User: The target is a DUF72 domain-containing protein from a Verrucomicrobiae bacterium.

Target sequence: MSRGWRYAVEIRNRNWLHPEYFAMLRQHGVAHVYNHWTRMPPITEQLELLPARECPFIVGRWLLSPGRSLEWAREQFEPFHQLREIDPAAREAMTELIRGAIEEEPRRPAYLYVGNELEGNALHTIADILESVALA

Starting binder: LSEKLKKLEKILEKKMEKLQRDQLKDEKRGNAPAVRPVPLSEDDDDDDDDADDDGDDEDKVHAYLYMFAPQ

Structure prediction before any mutation:
Amino acid sequence: MSRGWRYAVEIRNRNWLHPEYFAMLRQHGVAHVYNHWTRMPPITEQLELLPARECPFIVGRWLLSPGRSLEWAREQFEPFHQLREIDPAAREAMTELIRGAIEEEPRRPAYLYVGNELEGNALHTIADILESVALA
Amino acid sequence: LSEKLKKLEKILEKKMEKLQRDQLKDEKRGNAPAVRPVPLSEDDDDDDDDADDDGDDEDKVHAYLYMFAPQ
């Protein structure tokens, strides 16, 4: 029997963002993954449909700006050693989710992933966001 | 959506049970637990052998199950 393992589901189709789906996740103690992905609505819209406080824990994945393919991003951003193109909507959502995780009670773990294909270098993106959150 | 939701729920339950069994097995053997996304598709974790005729089906469930270690 798994002891304290946390499970989350990432959908890749906006049609799943429906109250019945969210209820099913809650019944199983499963978190919704907030994702920045070409076929999903912005994370801020996902948060309007399912506020982070309603999840058993917080999961966020910033993968690819809308309208792009992974192949295109790799061709444009390799070798992924510097920021190439900023995605302001992605950054706004990261800040919102991080601040929500810090400020909401009860505190819950947050698992946040940023891909190199988003802006060219995930570590620089993370550093920028953490600096921004700390100055607020 | 109701029929697709019921199918997704069954797949989710099946995959979570399998992951829980695999974790118990790994713990008894001292192996590191697997920490990778699991596709929520109709089949169990079969090898990827070019059977991807579902890769572009908008009506199919395109979802992934993630698991995170206990804190």
């Amino acid at each position: 029997m798994s002891r304290g393992w946390r499970y989350a589901v990432e959908i890749r189709n906006r049609n799943w963002l429906h109250p019945e789906y969210f209820a099913m996740l809650r019944q199983h103690g499963v978190a919704h993954v907030y994702n920045h992905w070409t076929r999903m609505p912005p994370i801020t819209e996902q948060l309007e449909l399912l506020p982070a406080r309603e999840c058993p824990f917080i999961v966020g994945r910033w993968l690819l700006s809308p309208g792009r393919s992974l192949e295109w991003a790799r061709e444009q951003f390799e070798p992924f050693h510097q920021l190439r193109e900023i995605d302001p909507a992605a950054r706004e959502a990261m800040t919102e989710l991080i601040r929500g995780a810090i400020e909401e009670e009860p505190r819950r773990p947050a698992y946040l992933y940023v891909g190199n294909e988003l802006e060219g270098n995930a570590l620089h993106t993370i550093a920028d966001i953490l600096e921004s959150v700390a100055l607020a | 959506l109701s029929e697709k939701l019921k199918k997704l729920e069954k797949i989710l339950e099946k995959k979570m049970e399998k992951l829980q069994r695999d974790q118990l097995k790994d713990e008894k053997r001292g192996n590191a637990p697997a920490v990778r996304p699991v596709p929520l598709s109709e089949d169990d974790d079969d090898d990827d052998d070019d059977a991807d005729d579902d890769g572009d089906d908008e009506d199919k469930v395109h979802a992934y199950l993630y698991m995170f270690a206990p804190q």

Expert: All structures and effects here come from comparing computed models, not from measurements.

User: Would K4Q/E13N/M16L/A69V hurt how this binder sticks to the target?

Expert: Yes, it's predicted to hurt. Binder helix residues Lys4, Glu13 and Met16 originally touch the target's Trp16, His28 and Tyr7/Val30, respectively, while loop residue Ala69 meets target Trp5. The variant has no reliable pose, so no single substitution can be blamed. The starting binder remains the working design.

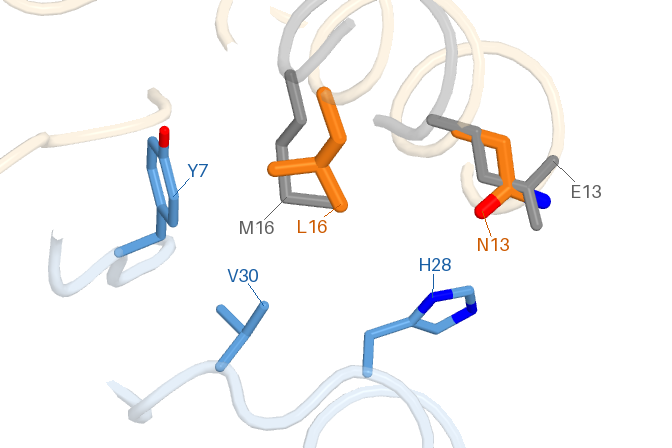
M16L and E13N near target Tyr7, His28 and Val30, with old side chains gray, new ones orange and target residues blue. These views use one predicted model apiece and draw its polar contacts as dashes; the discussion ignores those that don't recur across predictions.

User: Weaker or stronger: the binder with E9F/P33I/H62W/F68L?

Expert: Weaker, by prediction, and this design is dropped. Beforehand, binder Glu9 hydrogen-bonds to target His28, Pro33 touches target Trp5, and His62 pairs backbones with target Arg12. The binder's strand residue Phe68 lies against target Arg6, Phe57, Val59 and Tyr111. Losing Glu9's bond or Phe68's ring could matter, but the new placement is too uncertain to tell.

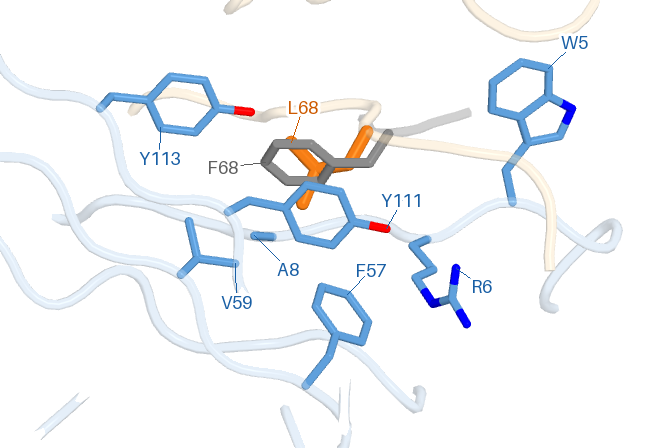
F68L beside target Arg6, Phe57, Val59 and Tyr111.

User: State how L5I/L8F/Q20L/M67L alters the interaction.

Expert: It is enhanced in the model, making this the working design. On the binder's helix, Ile5 adds target Trp16 to its contacts, Phe8 trades target Tyr21 for Val9, and Leu20 settles against target Ser2 and Trp5, where glutamine only grazed Tyr7. Strand residue Leu67 keeps methionine's contacts. Binder Leu24 and Glu27 also reach Trp5, and Met16 gains a backbone hydrogen bond to target Tyr7. Fuller nonpolar coverage of the tryptophans plausibly helps.

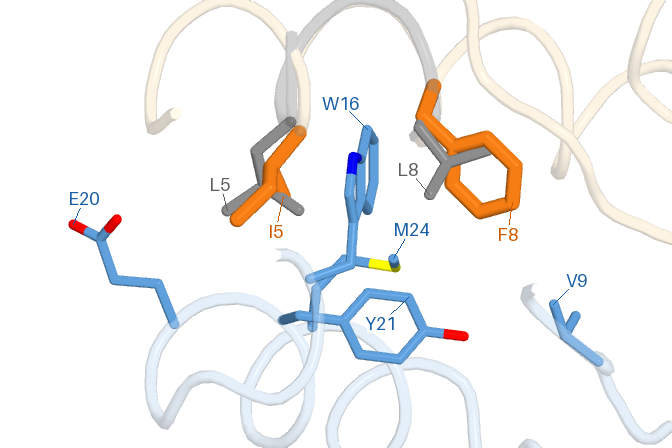
L5I and L8F among target Val9, Trp16, Glu20, Tyr21 and Met24.

User: Would L24R/D47T/L65E/F68V hurt binding?

Expert: Yes, it's predicted to hurt badly, so it is discarded. No dependable pose emerges. Charges replace binder Leu24 and Leu65, which covered target Trp5 and Tyr7, and valine replaces the broad Phe68 ring. Any of these could spoil nonpolar packing, whereas binder Asp47 had no lasting contact.

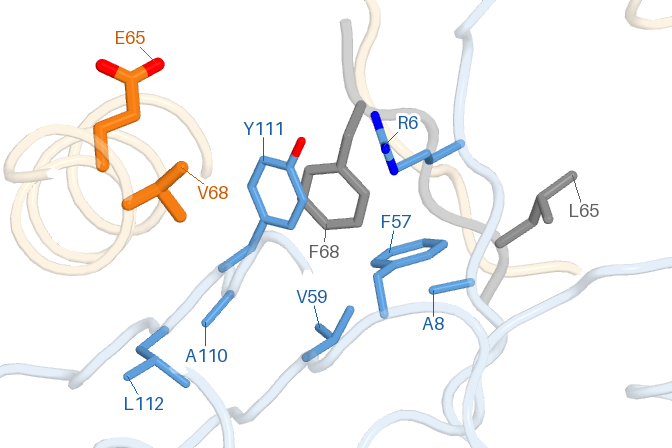
F68V and L65E, overlaid on the earlier pose, near target Arg6, Ala8, Phe57 and Tyr111.

User: Weaker or stronger with E13K/E27M/D54E/V61L?

Expert: Stronger, the model suggests, and all four carry forward. The binder's loop residue 61 touched only target Trp16 as valine, but the longer leucine also reaches Ile11 and Asn13. Binder Lys13 stays on target His28, and Met27 offers target Trp5 a greasier partner than glutamate. Binder Glu54 makes no steady contact, while Phe8 regains target Tyr21. The credit can't be divided.

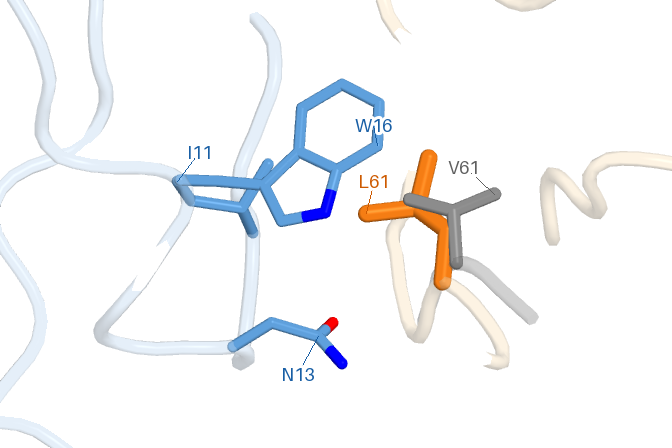
V61L with target Ile11, Asn13 and Trp16.

User: How does F68Q alter the interaction?

Expert: The predicted interaction is greatly diminished, so Phe68 stays. Glutamine keeps the backbone bond to target Arg6, still touches Tyr111 and adds a hydrogen bond to Tyr113, but loses the packing against Arg6, Phe57 and Val59. A polar bond apparently can't replace a ring covering this largely hydrophobic patch.

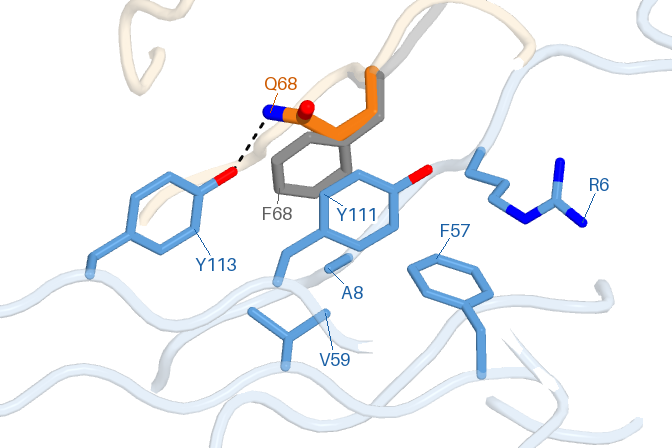
F68Q among target Arg6, Phe57, Val59, Tyr111 and Tyr113.

User: Would P37R hurt?

Expert: No, it should help, actually, and it joins the working design. The contacts don't explain why. Proline, in a binder strand, had no steady partner, and arginine sits near the like charges of target Arg12 and Arg61. Binder Leu61 also loses target Ile11. Perhaps the strand benefits from shedding proline.

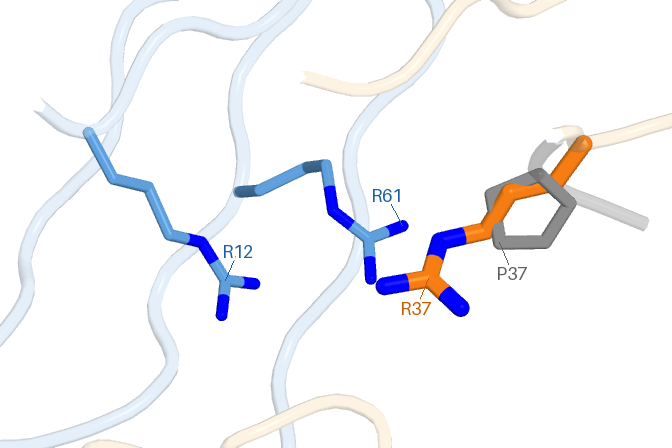
P37R near target Arg12 and Arg61.

User: Weaker or stronger with E54Q/L61I/L65A/F68Y?

Expert: Neither, as modelled, so the working design stands. Binder residue 54 still skims target Arg39, and Ile61 keeps target Trp16. Ala65 gives up target Tyr7, which binder Leu19 now touches. Tyr68 loses side-chain packing on target Arg6 but holds Phe57, Val59 and Tyr111, suggesting another aromatic ring can serve there.

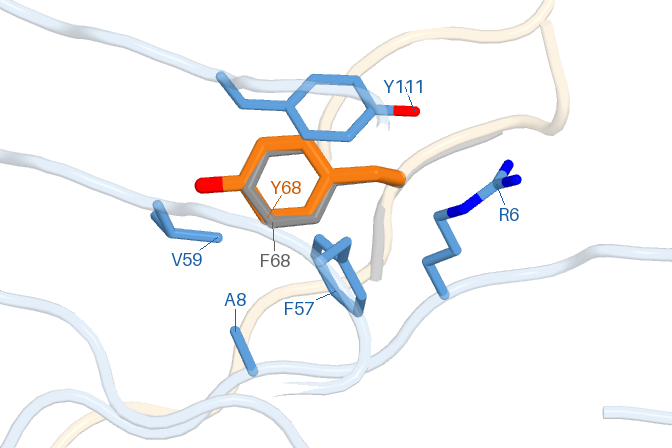
F68Y beside target Phe57, Val59 and Tyr111.

User: State how S2E/D49N/K60R/Y66R changes the interaction.

Expert: It is sharply diminished in the prediction, and none is kept. Binder Tyr66 pairs backbones with target Ala8 and hydrogen-bonds to Glu10 and Arg61, so arginine there might be repelled by Arg61. Likewise, glutamate replacing binder Ser2 could repel its partner, target Glu20. Binder Lys60 bonded to target Asn13 through backbone, and Asp49 had no stable contact. Without a trustworthy pose, these explanations remain guesses.

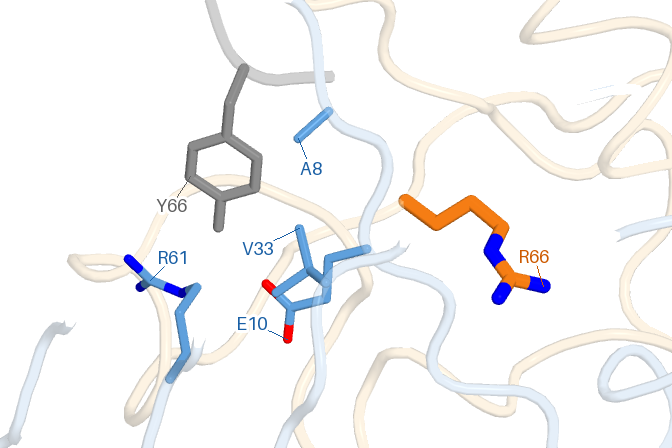
Y66R, overlaid on the earlier pose, near target Ala8, Glu10, Val33 and Arg61.

User: Would A69S hurt?

Expert: No, likely no real effect, and Ala69 is retained. Both small side chains rest against target Trp5 from the binder's terminal loop, so the hydroxyl seems to add little.

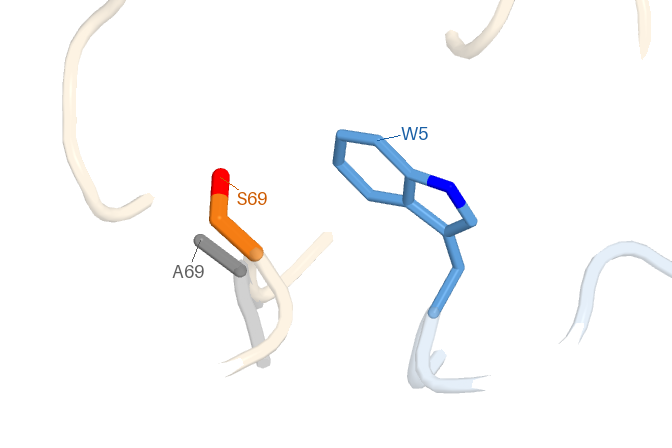
A69S next to target Trp5.

User: Weaker or stronger with G55N?

Expert: Neither, by prediction, so Gly55 remains. This binder loop position goes from no steady contact to brushing target Arg39, probably too lightly to matter.

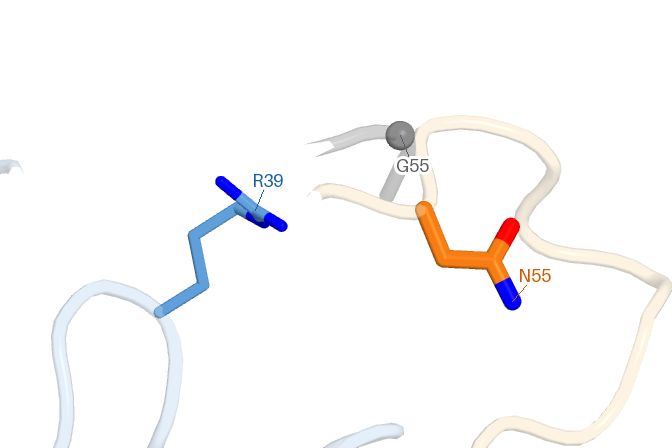
G55N near target Arg39.

User: What does K4A/K13E/D50Y/L67Y do to the interaction?

Expert: The computed interaction is much diminished, and the design is set aside. In the binder's second helix, Asp50 formed salt bridges with target Arg12 and Arg61. Tyrosine instead meets target Leu63, Leu64, Leu70 and Glu117, while binder Asp49 takes over the bridge to Arg61. Binder residues 4, 13 and 67 keep their partners, but His62 loses target Trp37. Weaker charge pairing may contribute, though Tyr67's bulk could too.

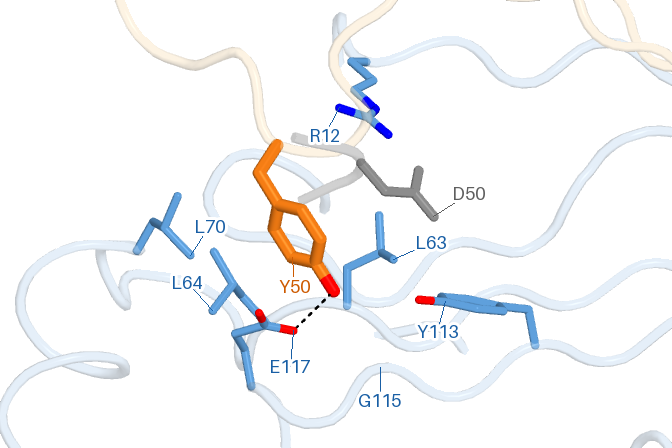
D50Y with target Arg12, Leu63, Leu64, Leu70 and Glu117.

User: Would I5L/K13L/R37L/L65I hurt?

Expert: No, the model shows little difference, and the working design holds. Binder Leu5 loses target Trp16, while Leu13 and Ile65 preserve contacts with target His28 and Tyr7. Leu37 has no steady partner, hinting that the earlier gain there didn't require a positive charge, though these substitutions could offset one another.

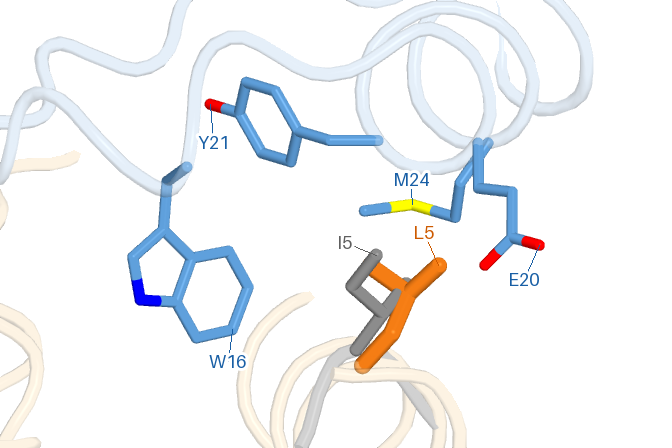
I5L among target Trp16, Glu20, Tyr21 and Met24.

User: Weaker or stronger with Q23S?

Expert: Stronger, as predicted, and Ser23 enters the working design. Both residues touch target Trp5 from the binder's helix. Elsewhere, binder Phe8 loses target Val9, and Asp52 approaches the like-charged target Glu71, neither an obvious benefit. A smaller side chain may suit Trp5, but the contacts leave the gain unexplained.

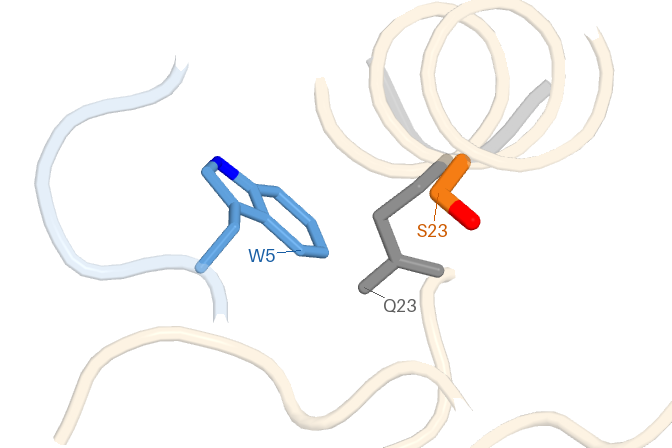
Q23S against target Trp5.

User: State how K60E alters the interaction.

Expert: It is expected to leave it essentially unaltered, so Lys60 stays. This binder loop residue keeps its backbone hydrogen bond to target Asn13, which probably explains why reversing the charge matters little.

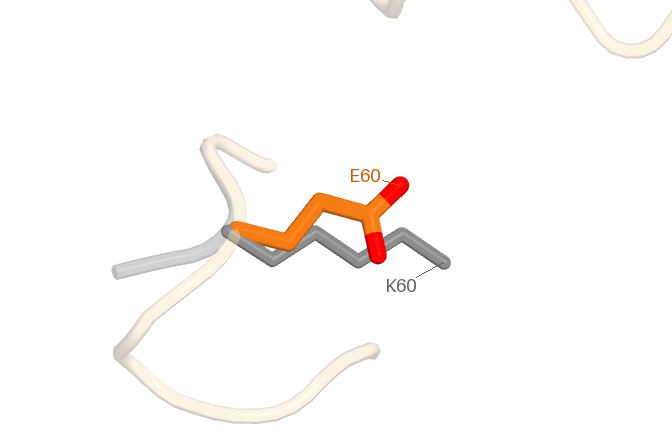
K60E, with no target residue close enough to draw.

User: Would L20Q hurt?

Expert: Yes, it's predicted to hurt, and Leu20 is kept. Restoring glutamine to this helix position swaps packing on target Ser2 and Trp5 for a hydrogen bond to Tyr7, and binder Ala69 loses Trp5 too. This isolates one of the earlier grouped substitutions and suggests nonpolar coverage is worth more here than that bond.

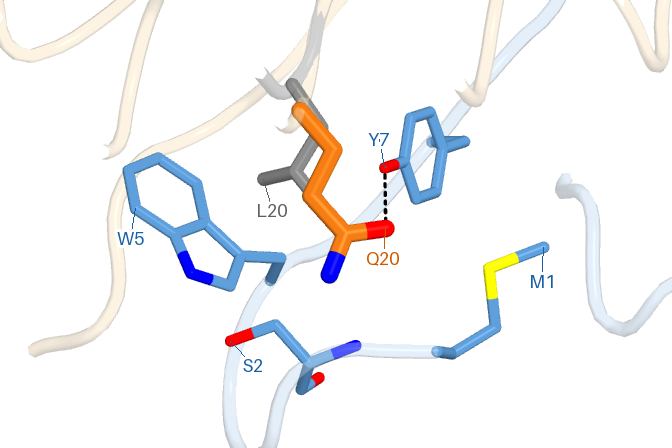
L20Q near target Ser2, Trp5 and Tyr7.

User: Which design comes out best, and what does this target want?

Expert: The best carries L5I/L8F/E13K/Q20L/Q23S/E27M/P37R/D54E/V61L/M67L. It is predicted to bind far better than the start, with a confidently modelled interface.

Final sequence: LSEKIKKFEKILKKKMEKLLRDSLKDMKRGNAPAVRRVPLSEDDDDDDDDADDEGDDEDKLHAYLYLFAPQ

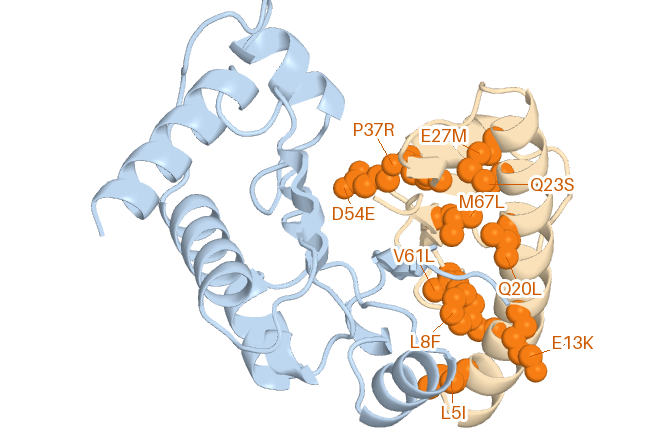
The final complex, with the target pale blue, the binder pale orange and side chains changed from the start as orange spheres.

The predictions favor a binder whose residues 62 to 68 pair backbones with the target strand from Arg6 to Arg12. Binder position 68 has the clearest need: an aromatic ring over target Phe57, Val59 and Tyr111. Tyr66, bonded to target Glu10 and Arg61, and Asp50, which can bridge target arginines, look worth keeping, though both were changed only in groups.

Along the binder's helix, the models favor nonpolar residues at 5 and 8 against target Trp16, Tyr21 and Met24, and Leu20 with a small Ser23 at target Trp5, alongside Leu24 and Met27. Binder positions 55, 60 and 69 tolerate the changes tried. The predictions argue against glutamine at 20 or 68, proline at 37 and, less certainly, charges at 24, 65 or 66.